Side-chain changes at a nanobody interface

The target was a dinitrogenase iron-molybdenum cofactor biosynthesis domain-containing protein from Propionibacteriaceae.

Target sequence: MTTENVNGLGRQVVAIPVTPTGDVEPRFGRAPEMAIATVEDGAITDWRTEQVGWDVLHDQSEHGQHHARIVRFMRDNSVTVAAAGHMGPPMVNTLGKLGLAVVVGVPEMPARDAVLAVVKRLESEDDK

Starting nanobody sequence: EVQLVESGGGLVQPGGSLTLSCAASGFTFSTALMAWYRQAPGKKRELVAGIIAYGRLSYMDSVKGRFTISRDNAKNSVYLQMNSLRAEDTAVYYCARRPALIDFDGGPARSWGQGTLVTVSS

Every structure and every verdict on binding below came from computation, not measurement.

The first mutant of the binder combined Met34Glu, Asp103Glu, Pro108Arg and Arg110Phe. Met34 had no lasting contact with the target. In the CDR3 loop, the Asp103 backbone hydrogen-bonded to target Arg121, Pro108 lay against target Lys128, and Arg110 bonded to the backbone of target Glu125. The predicted binding outlook was positive, and this became the working design. Glu103 kept the backbone bond, Glu34 found no partner, and Arg108 and Phe110 only grazed the target. New packing of CDR1 and CDR2 against target Leu9 and Ala101 may have helped, but no single change could be credited.

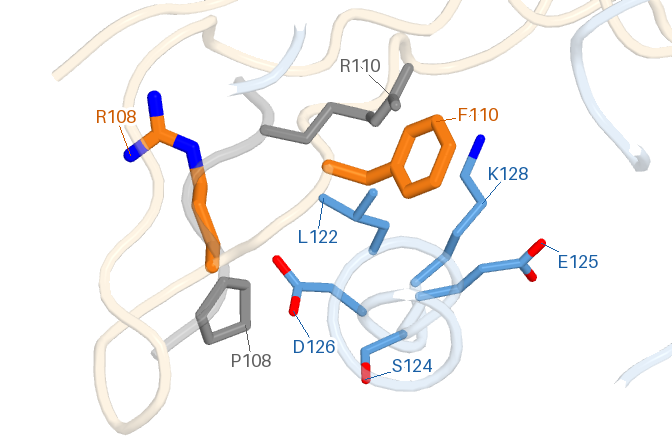
Pro108Arg and Arg110Phe, with old side chains in gray, new ones in orange, and target residues including Leu122, Glu125 and Lys128 in blue. Only one of the repeated predictions is pictured each time, with dashes for its possible hydrogen bonds; the text goes by what most predictions agree on, which may be fewer bonds.

Next came Ser30Glu and Ile102Val. Ser30 in CDR1 touched target Gly96. Ile102 in CDR3 paired its backbone with target Val102 and Val104 and rested on target Val103, Arg121 and Leu122. The modelled association seemed to hold, and the working design stayed as it was. The new valine lost the Val103 contact but kept the pairing, which perhaps mattered more than one methyl group. Glu30 also reached target Lys97.

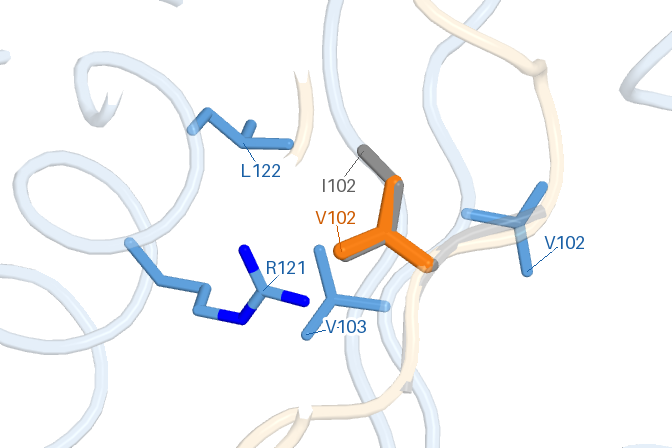
Ile102Val beside target Val102, Val103, Arg121 and Leu122.

The third mutant carried Ile52Phe, Tyr54Leu and Ser58Asp in CDR2, plus Arg98Ser in CDR3. Tyr54 lay among target Arg75, Val79, Leu98 and Leu100 and hydrogen-bonded to the target backbone at Met74 and Val79. Ile52 touched target Leu9, while Ser58 and Arg98 bonded to the backbones of target Asn7 and Leu122, respectively. The changes seemed to hurt predicted binding severely and were dropped. Positions 52, 58 and 98 lost their contacts, and Leu54, lacking a hydroxyl, lost both side-chain hydrogen bonds. Any of these losses could have contributed.

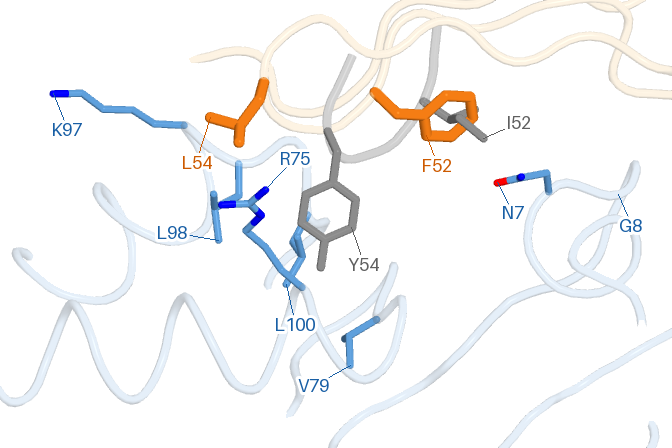
Tyr54Leu and Ile52Phe with target Asn7, Arg75, Val79, Leu98 and Leu100.

Ser30Asn was then paired with Phe104Leu. Ser30 touched target Gly96, and Phe104 in CDR3 covered a nonpolar target patch including Val103, Val106, Ala117 and Val118. The calculation suggested better binding, and this became the working design. Asn30 added a hydrogen bond to target Asn93 and contact with target Lys97. Leu104 kept its backbone bonds and most of the patch, which apparently did not require an aromatic ring.

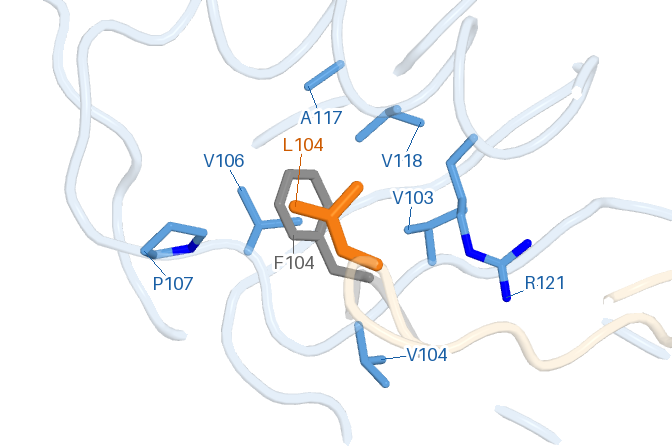
Phe104Leu against target Val103, Val106, Ala117, Val118 and Arg121.

The fifth mutant combined Ala53Leu and Leu101Tyr. Ala53 sat against target Thr80, and Leu101 against target Val92, Val102 and Val104. The predicted outlook was strongly negative, and neither change was kept. The binder could no longer be placed reliably, so crowding by the larger side chains remained a conjecture.

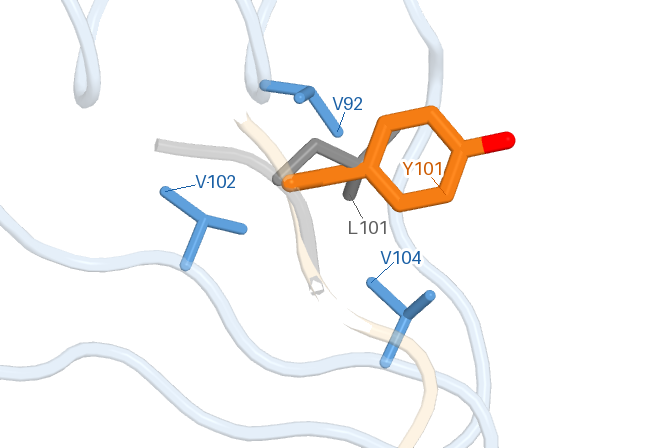
Leu101Tyr with target Val92, Val102 and Val104.

Thr31Val, Glu103Phe and Ala109Ser followed. Thr31 brushed target Gly96 and Gly99, the Glu103 backbone bonded to target Arg121, and Ala109 just reached that arginine. Computed association appeared unchanged, so the working design stood. Phe103 kept the backbone bond and met target Val104, and Ser109 hydrogen-bonded to target Glu125, without evident net benefit.

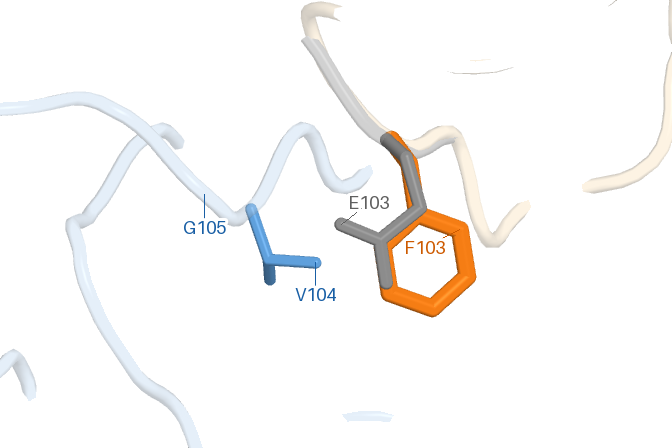
Glu103Phe beside target Val104 and Gly105.

The seventh mutant introduced Leu57Trp and Ser58Arg. Leu57 had no regular partner, while Ser58 now bonded to the backbone of target Glu4. The pair seemed to hurt modelled binding and was set aside. Trp57 made no lasting contact, and Arg58 leaned on target Val6 and Leu9, possibly a poor exchange for a hydrogen bond.

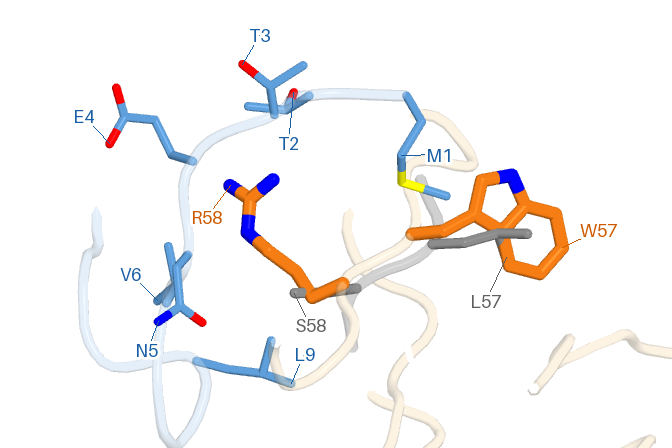
Ser58Arg and Leu57Trp near target Glu4, Val6 and Leu9.

Thr31Tyr, Gly55Met, Ser58Asp and Ala109Asp came together. Ser58 held its bond to target Glu4, whereas Thr31, Gly55 and Ala109 only skimmed the target, near Gly96, Leu98 and Arg121, respectively. The prediction pointed to poorer binding, and the mutant was discarded. Tyr31 and Met55 remained marginal, and Asp58 lost the hydrogen bond. Asp109 formed a salt bridge with target Arg121, apparently too little to offset the costs.

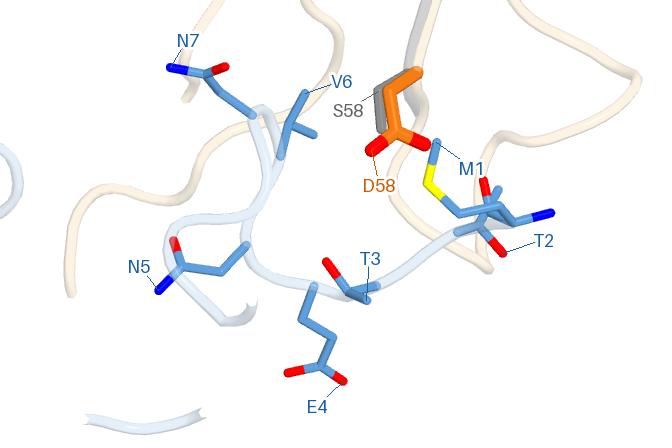
Ser58Asp near target Glu4, Asn5, Val6 and Asn7.

The ninth mutant carried Asn30Leu, Ile52Lys, Ala100Asn and Phe110Asn. Asn30 bonded to target Asn93, Ala100 paired its backbone with target Val102, and Ile52 and Phe110 touched target Glu4 and Glu125, respectively. The computed outlook was far worse, and the working design was retained. No dependable bound arrangement emerged, so contacts could not show which reversal of polarity mattered.

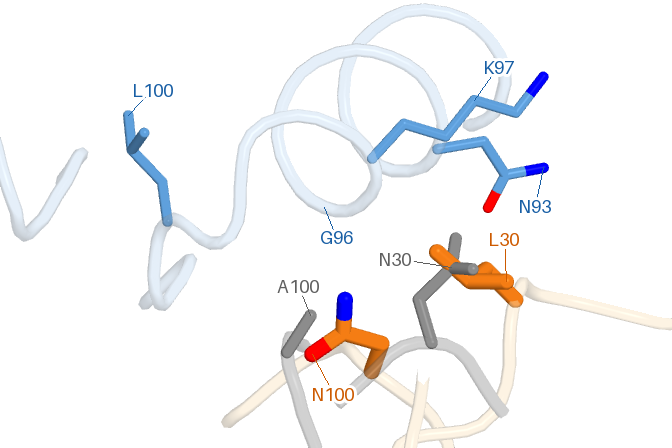
Asn30Leu and Ala100Asn with target Asn93, Gly96, Lys97 and Leu100.

Leu33Phe in CDR1 and Tyr59Lys in CDR2 replaced residues that had no persistent target contact. Predicted association deteriorated sharply, and both were dropped. Phe33 reached target Leu9 and Lys59 brushed target Glu4 and Asn5, but binder Tyr54 lost its packing and backbone bond with target Leu98, and binder Asn30 left target Gly96. The changes may have displaced neighbouring loop residues.

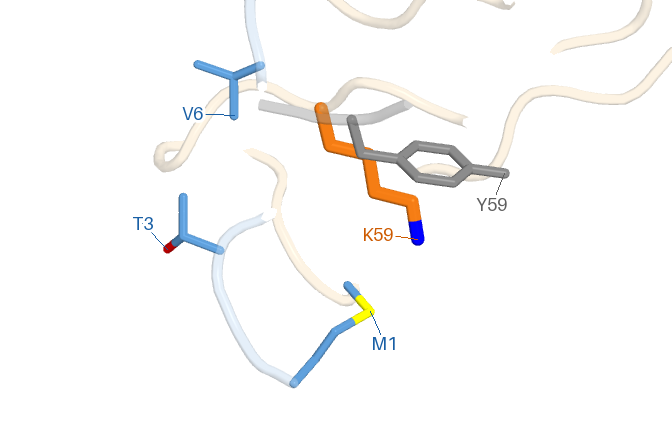
Tyr59Lys near target Met1, Thr3 and Val6.

The eleventh mutant combined Leu104Ile, Ala109Gln and Phe110His. Leu104 occupied the nonpolar patch, Ala109 grazed target Arg121, and Phe110 rested on target Glu125. The changes seemed to do little to predicted binding and were not adopted. Ile104 covered much the same surface, as suited a similar hydrophobic side chain. Gln109 and His110 bonded through their backbones to target Glu125, while binder Arg98 lost its packing against target Leu122.

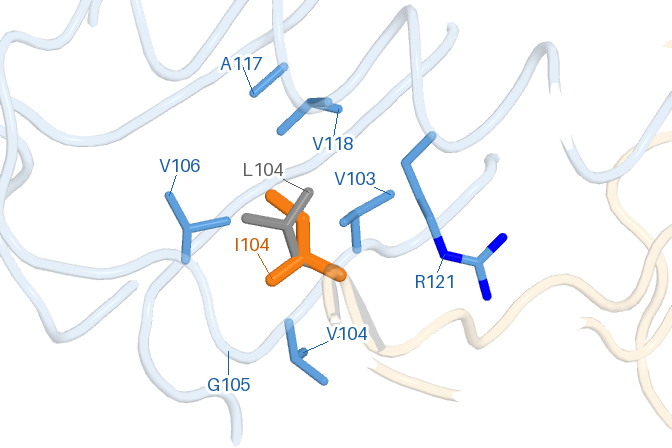
Leu104Ile against target Val103, Val106, Ala117 and Val118.

Ala53Leu was next tried with Gly106Phe and Phe110Met. Ala53 touched target Thr80, Gly106 skimmed target Arg121, and Phe110 met target Glu125. Modelling suggested much poorer binding, and none was kept. Leu53 spread onto target Val6 and Leu100 and the Phe106 backbone bonded to target Arg121, but Met110 lost contact. Binder Tyr54 also stopped packing against target Val79, perhaps disturbed by its larger neighbour.

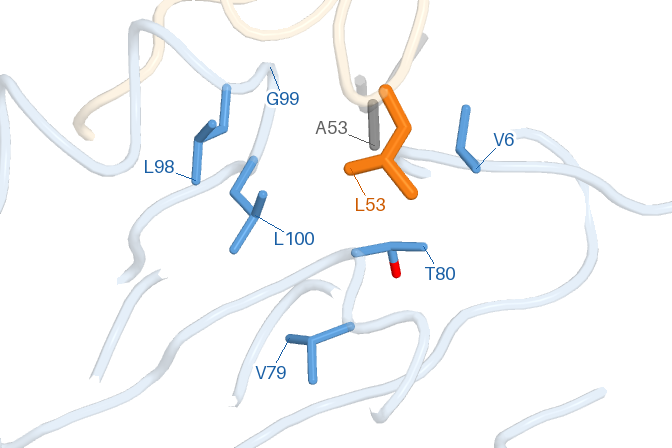
Ala53Leu among target Val6, Val79, Thr80 and Leu100.

The thirteenth mutant carried Ala53Val, Leu57Tyr and Ser58Arg. Ala53 lay against target Thr80, Leu57 had no partner, and Ser58 bonded to target Glu4. The predicted outlook was negative, leaving the working design in place. Val53 added contacts with target Gly99 and Leu100, Tyr57 found none, and Arg58 traded the hydrogen bond for a salt bridge to target Glu4. Binder Phe110 left target Glu125, but the contacts gave no clear explanation.

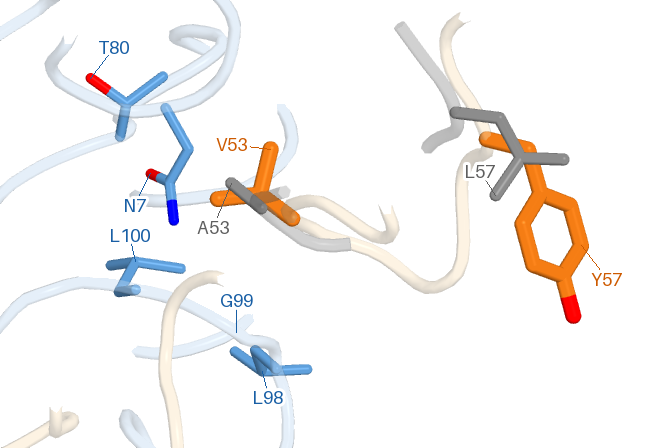
Ala53Val and Leu57Tyr with target Asn7, Thr80, Gly99 and Leu100.

Thr31Val and Ala109Ser returned, now with Pro99Ser. Thr31 lightly touched target Gly96 and Gly99, Ala109 grazed target Arg121, and Pro99 had no stable contact. The modelled association seemed to improve, and this became the working design. The Ser109 backbone bonded to target Asp126, binder Arg98 bonded to the backbone of target Arg121 despite their like charges, and framework Tyr37 met target Glu125. Ser99 itself found no partner. Since the other two changes had appeared in the neutral sixth mutant, removing proline may have let CDR3 settle differently, although Glu103Phe could have masked a benefit there.

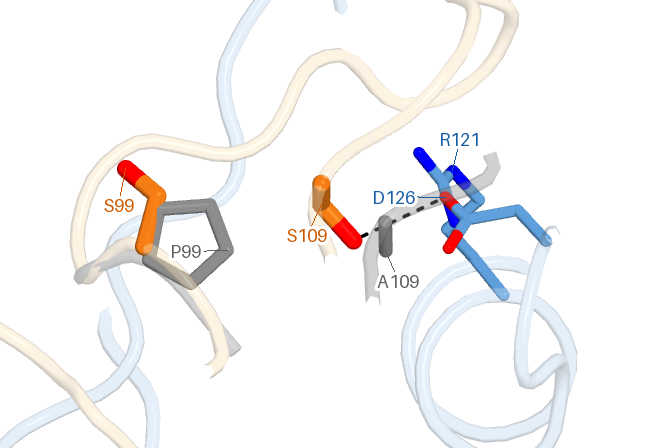
Ala109Ser and Pro99Ser with target Arg121 and Asp126.

The fifteenth mutant combined Ile102Leu and Ser109Gly. Ile102 paired with target Val102 and Val104 and touched target Arg121, while Ser109 bonded to target Asp126. The changes seemed to hurt predicted binding and were dropped. Both positions kept their backbone bonds, but binder Tyr37 and Arg98 lost their recent gains. Losing a strand-favoring, beta-branched residue while adding a flexible glycine may have loosened the loop.

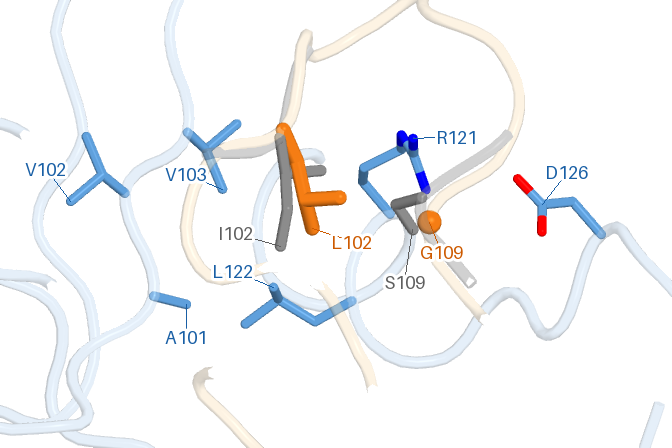
Ile102Leu and Ser109Gly with target Val102, Val103, Arg121 and Asp126.

Ala53Ser and Ser109Tyr altered the residues touching target Thr80 and Asp126, respectively. The calculation indicated far poorer binding, and the working design stood. Ser53 made only glancing contacts, Tyr109 held none, and binder Asn30 lost its packing against target Gly96 and Lys97. A hydroxyl may have suited the largely nonpolar surroundings of position 53 poorly, or the tyrosine may have shifted CDR3.

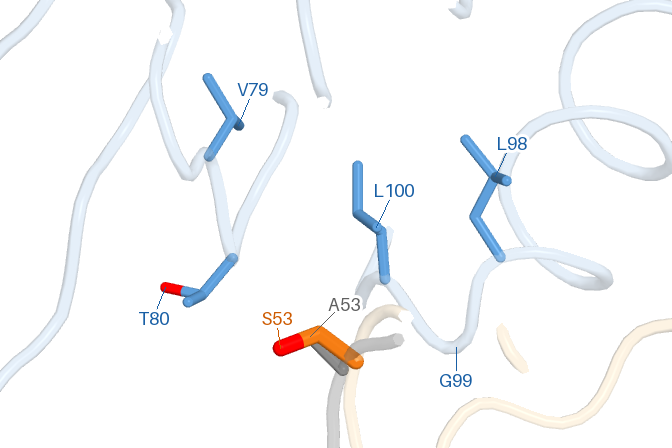
Ala53Ser among target Val79, Thr80, Leu98 and Leu100.

The seventeenth mutant carried Ala32Val and Ala100Phe. Ala32 touched target Ala101, and Ala100 paired with the backbone of target Val102. The computed outlook was strongly negative, and neither was adopted. Val32 added target Gly99 and Leu100 to its contacts, and Phe100 reached target Val92 and Gly96. Binder Asn30, however, lost target Gly96, Lys97 and a bond to the Asn93 backbone, suggesting that the added bulk pushed CDR1 aside.

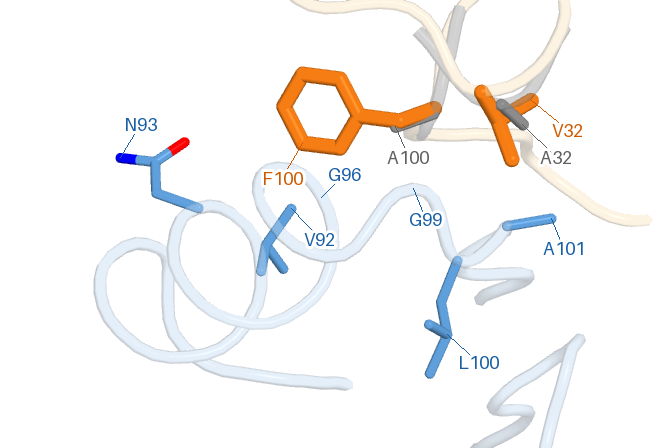
Ala100Phe and Ala32Val with target Val92, Asn93, Gly96 and Ala101.

The best design overall was the fourteenth mutant, with a confidently modelled interface and far better predicted binding than the start. It carried Ser30Asn, Thr31Val, Met34Glu, Pro99Ser, Asp103Glu, Phe104Leu, Pro108Arg, Ala109Ser and Arg110Phe.

Final sequence: EVQLVESGGGLVQPGGSLTLSCAASGFTFNVALEAWYRQAPGKKRELVAGIIAYGRLSYMDSVKGRFTISRDNAKNSVYLQMNSLRAEDTAVYYCARRSALIELDGGRSFSWGQGTLVTVSS

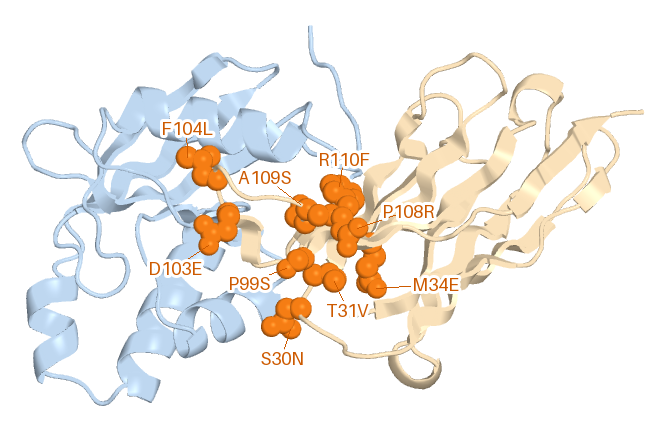
The final complex, with the target pale blue, the binder pale orange, and side chains that differ from the start as orange spheres.

The predictions favored a binder whose CDR3 backbone, at positions 100, 102 and 104, paired with the target strand at Val102 and Val104. The preferred binder side chains were alanine at 100, leucine at 101, beta-branched isoleucine or valine at 102, and a hydrophobic residue such as leucine or isoleucine at 104. Around this core, they favored binder Tyr54 for both packing and hydrogen bonds, a small nonpolar Ala53, Ser58, Asn30 facing target Asn93, and Arg98 bonding to the target backbone around Leu122. Serines at binder positions 99 and 109 accompanied the last gain, while 31, 103 and 110 tolerated some variety.

The predictions disfavored every mutant that replaced binder Ala53, Tyr54, Ser58 or Ala100, as well as those adding bulk at 32, 33 or 101, although these changes always came with others. Extra contacts and salt bridges did not reliably improve predicted binding, particularly when binder Asn30 or Tyr54 lost its hold in the exchange.